# Mutational analysis of a minibinder against a DUF1499 protein

The target was a DUF1499 domain-containing protein from *Hydrogenibacillus*.

Target sequence: MTERAVPGPGYWLSRLVLGREESRDDAPYPALRTRYYREPKRRTFEAAKVLVEAGVFGLRPVHVDGERGEIVALRRTRWGTIDVTLTVYALQPFESAVDMLTARRGALGDFGAGYRLIAAMFRALDGRLRPAEPLR

Starting binder sequence: MNFKYLIEEFKIELDKFIKEVSEIIKKYGGSEEGAAKLAEAVLLHKERLKRLVRIFKRSVKKAEKEAEQ

Predicted structure:
Amino acid sequence: MTERAVPGPGYWLSRLVLGREESRDDAPYPALRTRYYREPKRRTFEAAKVLVEAGVFGLRPVHVDGERGEIVALRRTRWGTIDVTLTVYALQPFESAVDMLTARRGALGDFGAGYRLIAAMFRALDGRLRPAEPLR
Amino acid sequence: MNFKYLIEEFKIELDKFIKEVSEIIKKYGGSEEGAAKLAEAVLLHKERLKRLVRIFKRSVKKAEKEAEQ
Repeated sequence: MTERAVPGPGYWLSRLVLGREESRDDAPYPALRTRYYREPKRRTFEAAKVLVEAGVFGLRPVHVDGERGEIVALRRTRWGTIDVTLTVYALQPFESAVDMLTARRGALGDFGAGYRLIAAMFRALDGRLRPAEPLR
Repeated sequence: MNFKYLIEEFKIELDKFIKEVSEIIKKYGGSEEGAAKLAEAVLLHKERLKRLVRIFKRSVKKAEKEAEQ
């Protein structure tokens, strides 16, 4: 797997037709990799909930499920509506994980909005929570 | 690695899905609207399970790495 700090032109061109973006452990870009924190699920979830409910990045909550650790939100832009799902998992008593999924409504791509939104939310969470050590 | 917490996450998802399906059937029965809502609930459940499986796979890899000599 090739690791790059930022996506190249080919990635950005693909965003003209690709409307869905997600975080995952094996994402090629660090900004899109699953976040792991030395925090219990409850604390990680509350940090994410506070940000979404405060309306950061234009997010508005649609559904908040603390038991599942799931926040469903939307972001209305002049380029369309983006559906957002943020999920927190309990891994250990003091270790939790966060993944995000974005999907722009409509036939066209997200024009890079998914990448930017995930990266921005993860930066905000990284500033509020203690990171867990990565596997490597 | 203790998998107890991940097993609990799967249990939470299954329990909530069953409750959501039960509520849809009680409210809408076999109507066209009920069928559409059930289909949506099943699709969401599938996506949630996919994410749980990805996290589980990561946890297995982590446990294997910790066991290496």

All structures and outcomes were computational predictions, and none was measured in the laboratory.

## 1. Position 16

Mutating binder lysine 16 to tryptophan was predicted to loosen binding relative to the starting sequence. From helix 1, Lys16 had formed salt bridges with target Asp65 and Glu67, whereas tryptophan only rested against target Arg68. This acidic pair probably favored a positive partner, and lysine was retained.

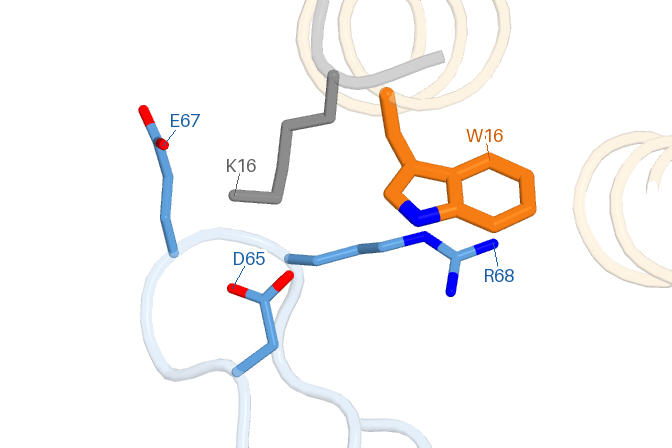
Lysine 16 (gray, old side chain) to tryptophan (orange, new side chain), with target Asp65, Glu67 and Arg68 (blue). Each close-up shows one of several predicted models, with close polar atoms joined by dashes; the text follows the consensus of the predictions, so the two can differ.

## 2. Position 58

Following mutation of arginine 58 to histidine, the binder was expected to bind more tightly. In helix 2, histidine gave up a salt bridge to target Asp25 but packed against and hydrogen-bonded to both target Asp25 and Tyr36. A compact polar ring may have fitted better than a long charged chain. This mutant became the parent sequence.

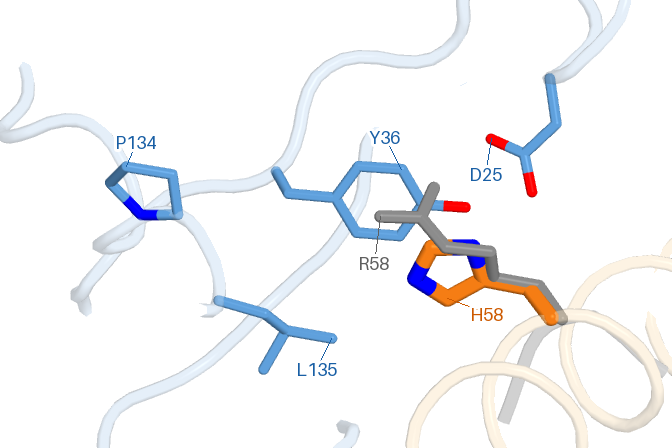
Arginine 58 to histidine, with target Asp25, Tyr36, Pro134 and Leu135.

## 3. Positions 53, 57 and 61

With valine 53 to threonine, lysine 57 to glutamate and lysine 61 to arginine introduced, predicted affinity held roughly steady. None of these helix 2 positions consistently touched the target before or after, and the mutations were not kept.

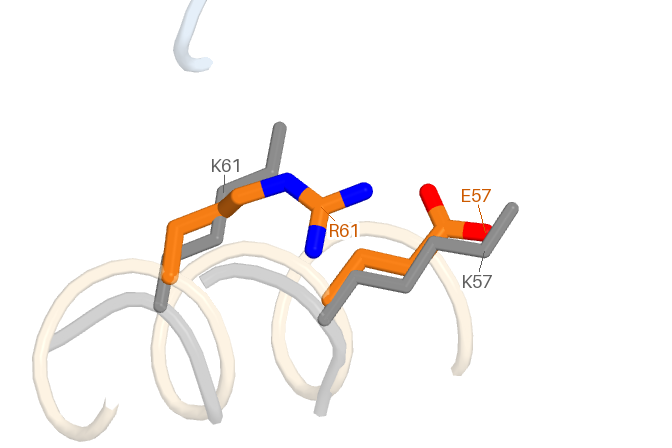
Lysine 57 to glutamate and lysine 61 to arginine, with no target residue nearby.

## 4. Positions 9, 48 and 59

Glutamate 9 to serine, arginine 48 to tyrosine and serine 59 to threonine together counted as a large loss in predicted binding. Binder Glu9 (helix 1) and Arg48 (helix 2) had paired with target Lys41 and Glu70, respectively, while binder Ser59 grazed target Leu91. Removing those charges was a plausible cause, but the discarded mutant could not be placed reliably on the target.

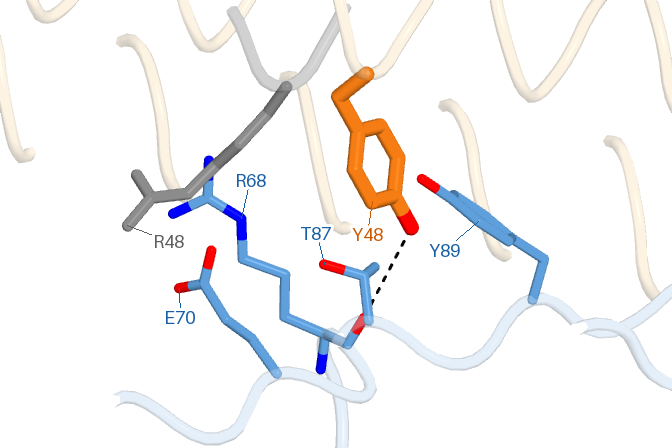
Arginine 48 to tyrosine, with target Arg68, Glu70, Thr87 and Tyr89.

## 5. Positions 13 and 54

The mutant combining glutamate 13 to aspartate and arginine 54 to serine was predicted to be far less able to bind. In helix 1, Asp13 preserved the salt bridge to target Arg68. In helix 2, Ser54 lost the bridge to target Glu22, and binder Arg51 lost its bonds to target Glu70 and Tyr89. This implicated position 54 without isolating it, and neither mutation was kept.

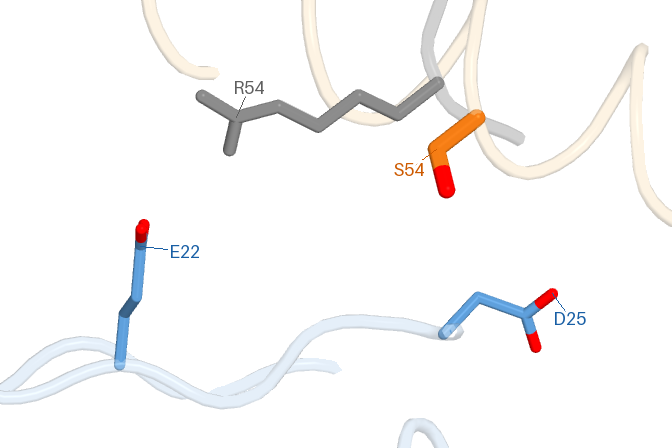
Arginine 54 to serine, with target Glu22 and Asp25.

## 6. Position 59

Carrying serine 59 to histidine, the binder was impaired in modelled binding relative to the parent sequence. Serine had scarcely reached target Leu91, whereas histidine lay against target Leu91 and Gln92. The added contact did not explain the decline, and the parent sequence stood.

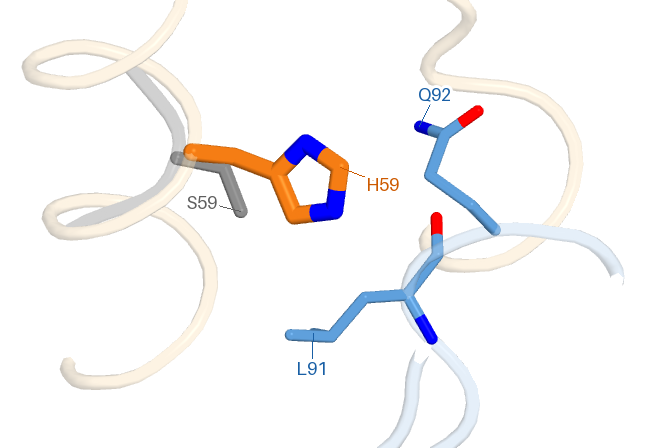
Serine 59 to histidine, with target Leu91 and Gln92.

## 7. Positions 2, 52 and 58

Asparagine 2 to leucine, leucine 52 to isoleucine and histidine 58 to lysine were together predicted to loosen binding greatly. The binder's N-terminal loop lost its backbone hydrogen bond to target Gln92, and Ile52 in helix 2 lost contact with target Tyr89. Binder Lys58 still touched target Tyr36 but lacked histidine's hydrogen bonds. Any of these losses could have contributed, and the mutant was dropped.

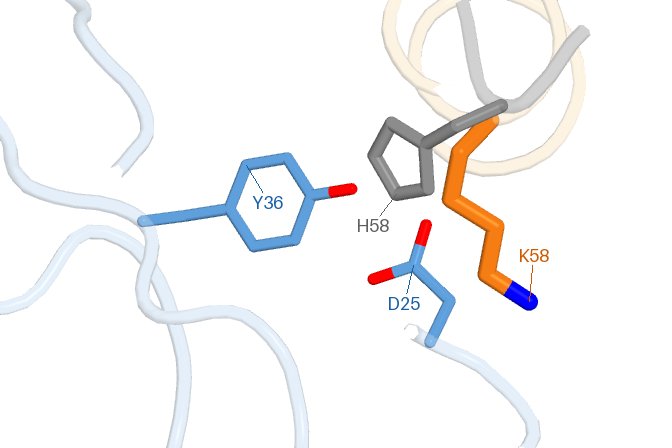
Histidine 58 to lysine, with target Asp25 and Tyr36.

## 8. Position 51

Following mutation of arginine 51 to proline, the binder was expected to bind far less tightly. Arginine had formed a salt bridge with target Glu70 and a hydrogen bond with target Tyr89. Proline could supply neither and, lacking a backbone amide hydrogen, probably also disturbed helix 2. No dependable complex emerged, and arginine stayed.

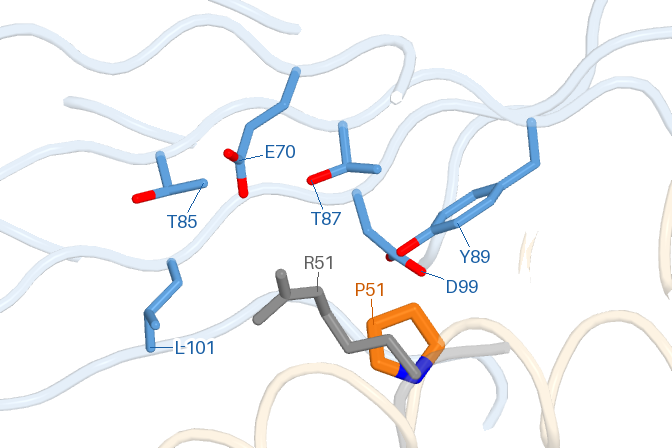
Arginine 51 to proline, with target residues including Glu70, Tyr89 and Asp99.

## 9. Positions 35, 53 and 64

With alanine 35 to arginine, valine 53 to threonine and glutamate 64 to leucine introduced, predicted affinity rose. These helix 2 positions made no persistent target contact in either form, so the contacts left the gain unexplained. All three mutations entered the parent sequence.

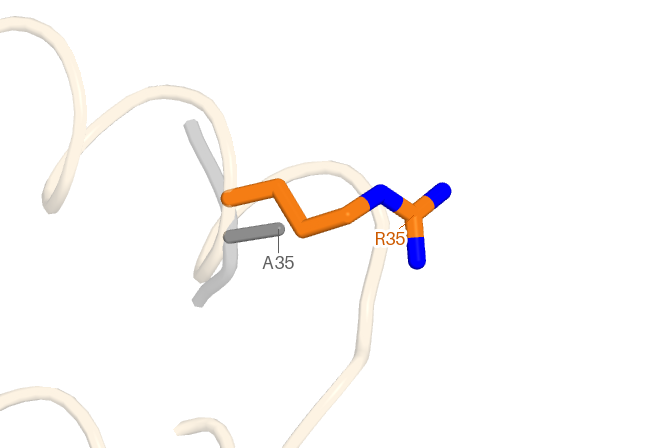
Alanine 35 to arginine, with no target residue nearby.

## 10. Positions 2, 17 and 52

Asparagine 2 to leucine, phenylalanine 17 to methionine and leucine 52 to tyrosine amounted to a severe setback for predicted binding. Binder Asn2 had bonded to target Gln92, Phe17 in helix 1 had brushed target Arg68, and binder Leu52 had rested on target Tyr89. Tyrosine may have crowded that last contact, although the rejected mutant's placement was uncertain.

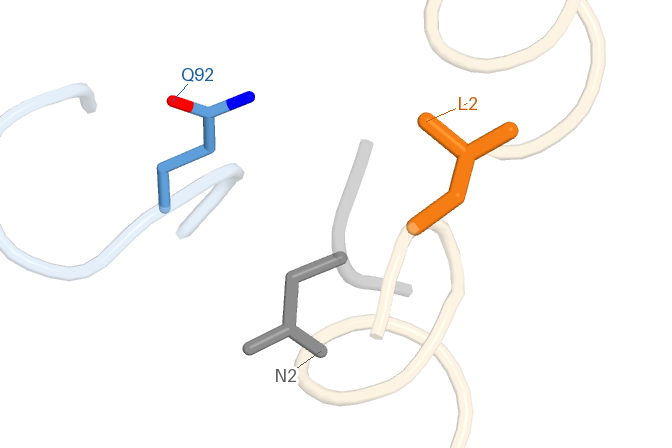
Asparagine 2 to leucine, with target Gln92.

## 11. Positions 5 and 65

The mutant combining tyrosine 5 to valine and lysine 65 to alanine was predicted to bind about as well as the parent sequence. In helix 1, valine covered the same target stretch, Ala90 to Pro93, suggesting that an aromatic ring was unnecessary. In helix 2, Ala65 lost only a glancing contact with target Leu135. Neither was adopted.

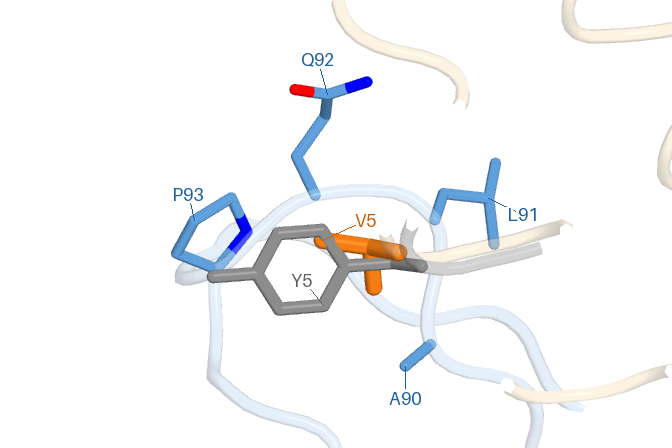
Tyrosine 5 to valine, with target Ala90, Leu91, Gln92 and Pro93.

## 12. Positions 8 and 59

Carrying glutamate 8 to asparagine and serine 59 to histidine, the binder was improved in modelled binding. Position 8, in helix 1, remained outside the interface. Binder His59 packed against target Tyr36 and Leu91 and hydrogen-bonded to that tyrosine, while binder His58 lost its hydrogen bonds. Binder Met1 and Leu6 also gained contact with target Leu91, and binder Arg54 with the backbone of target Ser23.

Because His59 alone had been unfavorable in mutant 6, its effect may have depended on Asn8 or on the mutations inherited from mutant 9. Both new mutations were carried forward.

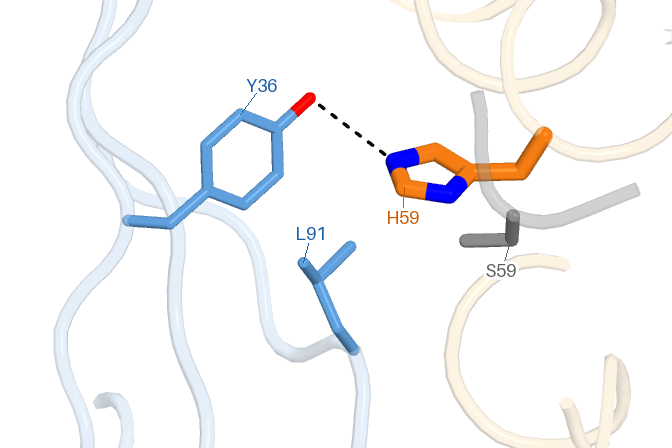
Serine 59 to histidine, with target Tyr36 and Leu91.

## 13. Positions 9, 55 and 59

Glutamate 9 to aspartate, isoleucine 55 to arginine and histidine 59 to isoleucine were together predicted to make binding much looser. The binder's shorter Asp9 still paired with target Lys41 but missed the backbone of target Ala90, and binder Ile59 lost hold of target Tyr36. New salt bridges from Arg55 in helix 2 to target Asp25 and Asp99 apparently could not compensate. The mutant was discarded.

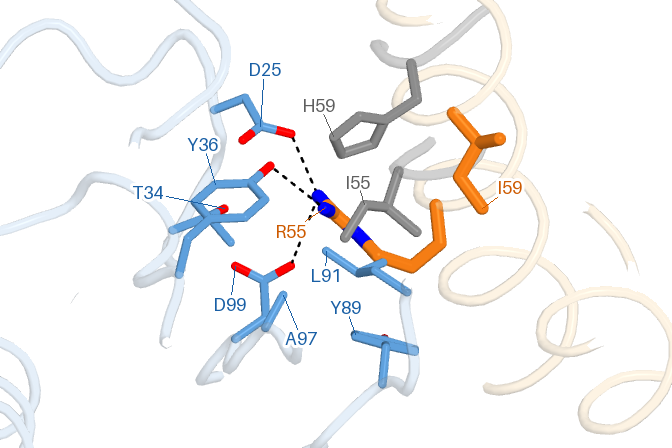
Isoleucine 55 to arginine and histidine 59 to isoleucine, with target residues including Asp25, Tyr36, Tyr89, Leu91 and Asp99.

## 14. Positions 1 and 48

Methionine 1 to phenylalanine with arginine 48 to aspartate was a heavy loss for predicted binding. The binder's N-terminal methionine had lain against target Leu91, and its Arg48 had paired with target Glu70. Aspartate might have repelled that glutamate, but no reliable bound arrangement was obtained, and neither mutation was kept.

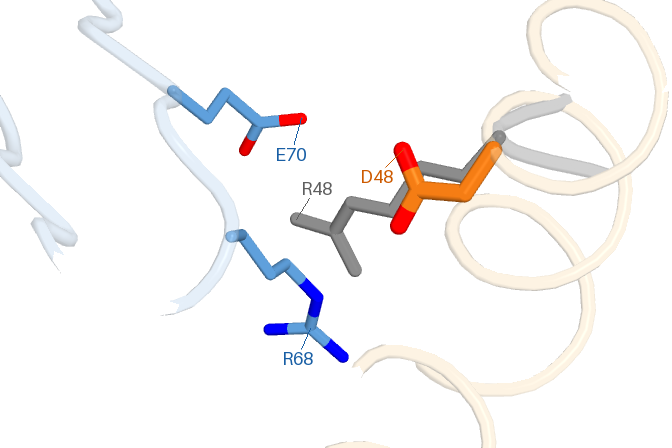
Arginine 48 to aspartate, superimposed on the parent complex, with target Arg68 and Glu70.

## 15. Positions 6, 9 and 51

Following leucine 6 to glutamate, glutamate 9 to isoleucine and arginine 51 to lysine, the binder was expected to bind far more weakly. Its placement was unresolved, but the parent geometry suggested mismatches along helix 1: a charge against hydrophobic target Leu91, and a hydrocarbon against charged target Lys41. Whether lysine could replace arginine opposite target Glu70 remained unknown. The parent sequence was retained.

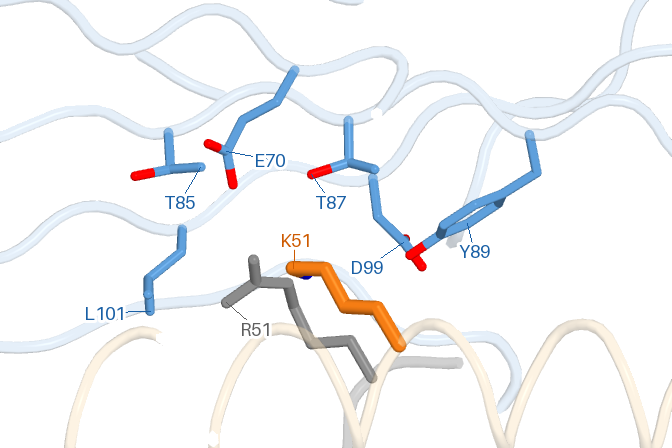
Arginine 51 to lysine, with target residues including Glu70, Tyr89 and Asp99.

## 16. Positions 2, 5 and 48

With asparagine 2 to proline, tyrosine 5 to aspartate and arginine 48 to lysine introduced, predicted affinity fell sharply. Aspartate may have been ill-suited to the largely nonpolar target stretch from Ala90 to Pro93, and lysine may not have reproduced arginine's pairing with target Glu70. Without a trustworthy complex the causes could not be separated, and the mutant was dropped.

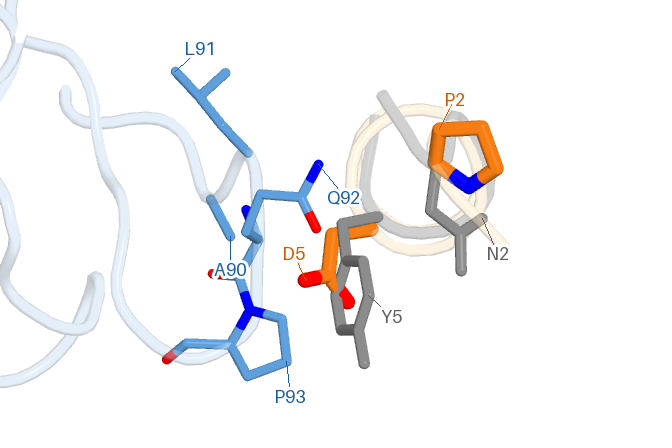
Tyrosine 5 to aspartate and asparagine 2 to proline, with target Ala90, Leu91, Gln92 and Pro93.

## 17. Positions 51 and 58

The mutant combining arginine 51 to threonine and histidine 58 to arginine was predicted to be much less able to bind. Binder Thr51 touched target Tyr89 but forfeited the salt bridge to target Glu70. Binder Arg58 gained a bridge to target Asp25, while binder Arg54 lost its bonds to target Glu22 and Ser23. Either mutation could have been responsible, and neither was kept.

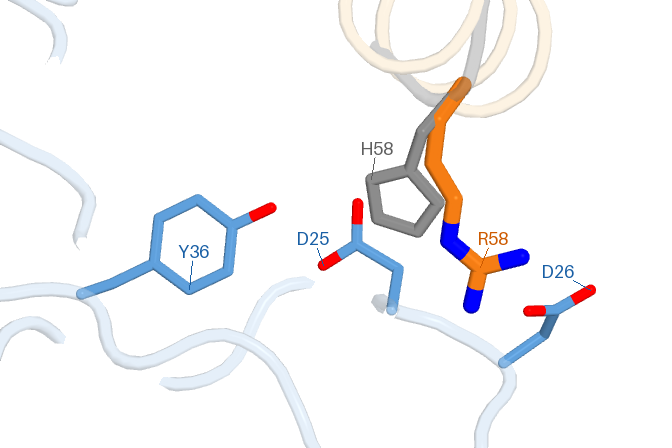
Histidine 58 to arginine, with target Asp25, Asp26 and Tyr36.

## 18. Positions 9, 54 and 58

Carrying glutamate 9 to glutamine, arginine 54 to isoleucine and histidine 58 to tryptophan, the binder was impaired in modelled binding. It shifted on the target, losing salt bridges to target Lys41 and Glu22, although its Gln9 still hydrogen-bonded to that lysine. Binder Ile54 met target Thr34 and Tyr89, and binder Trp58 covered a patch including target Tyr36 and Leu91. This packing may have partly offset the losses, but the mutant was not adopted.

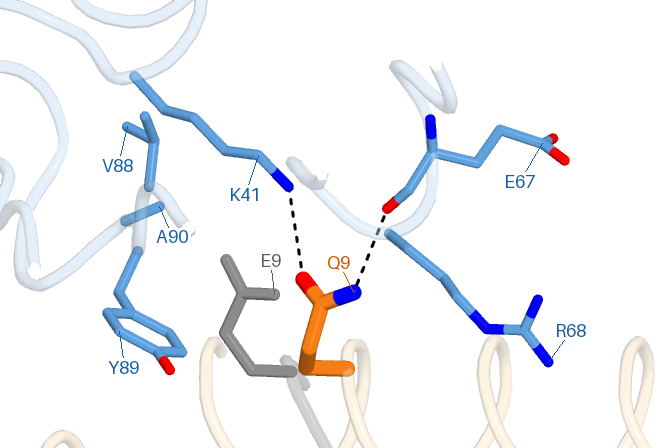
Glutamate 9 to glutamine, with target residues including Lys41, Glu67 and Ala90.

## 19. Position 58

Histidine 58 to arginine alone was predicted to make binding far looser than in the parent sequence. Arginine restored the salt bridge to target Asp25, but binder Met1 released target Leu91, and binder Arg54 released target Ser23 and Arg24. The longer side chain apparently unsettled other contacts, which could also have accounted for mutant 17. Histidine was retained.

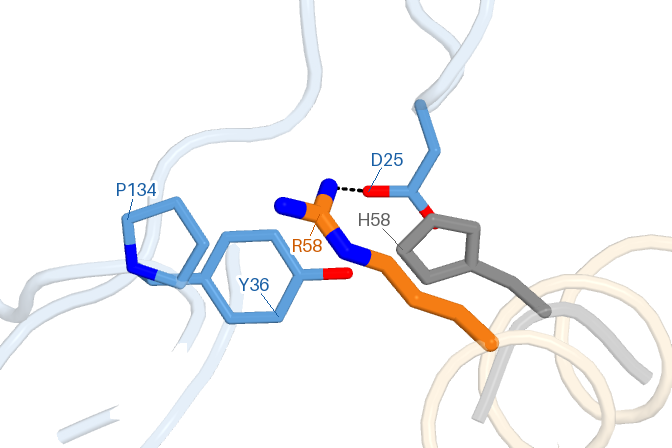
Histidine 58 to arginine, with target Asp25, Tyr36 and Pro134.

## The final design and the target's preferences

Mutant 12 was the best design overall, with far better predicted binding than the start. It differed from the starting binder by Asn8, Arg35, Thr53, His58, His59 and Leu64.

Final binder sequence: MNFKYLINEFKIELDKFIKEVSEIIKKYGGSEEGRAKLAEAVLLHKERLKRLTRIFKHHVKKALKEAEQ

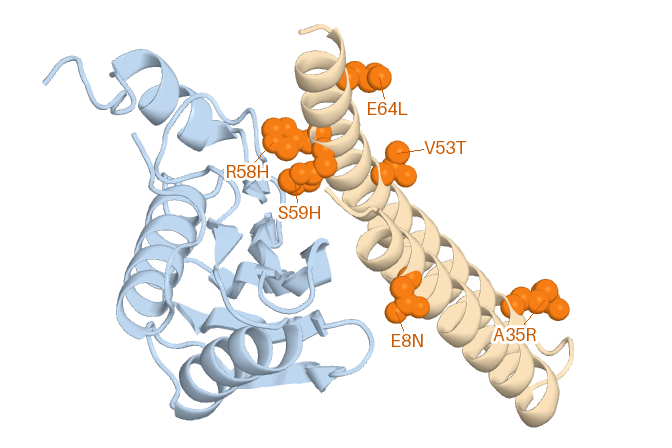
The final complex, with the target pale blue, the binder pale orange and side chains differing from the start as orange spheres.

The predictions favored nonpolar packing on the target segment from Tyr89 to Pro93. Binder Leu52 and Ile55 covered target Tyr89, binder Met1 and Leu6 met target Leu91, and binder position 5 accepted tyrosine or valine.

Around this patch they favored complementary charges. On helix 1, Glu9 paired with target Lys41, Lys16 with target Asp65 and Glu67, and Glu13 and Glu20 with target Arg68. On helix 2, Arg48 and Arg51 paired with target Glu70, and Arg54 with target Glu22. Near target Asp25 and Tyr36, histidine was preferred at binder position 58 and, depending on the surrounding sequence, at 59.

Single mutations argued against tryptophan at binder position 16, proline at 51 and arginine at 58. Combined mutations argued, less conclusively, against removing the charges at 9, 48 and 54, replacing Leu52, or placing charges at 5, 6 and 55. An added salt bridge did not improve predicted binding when other contacts were lost with it.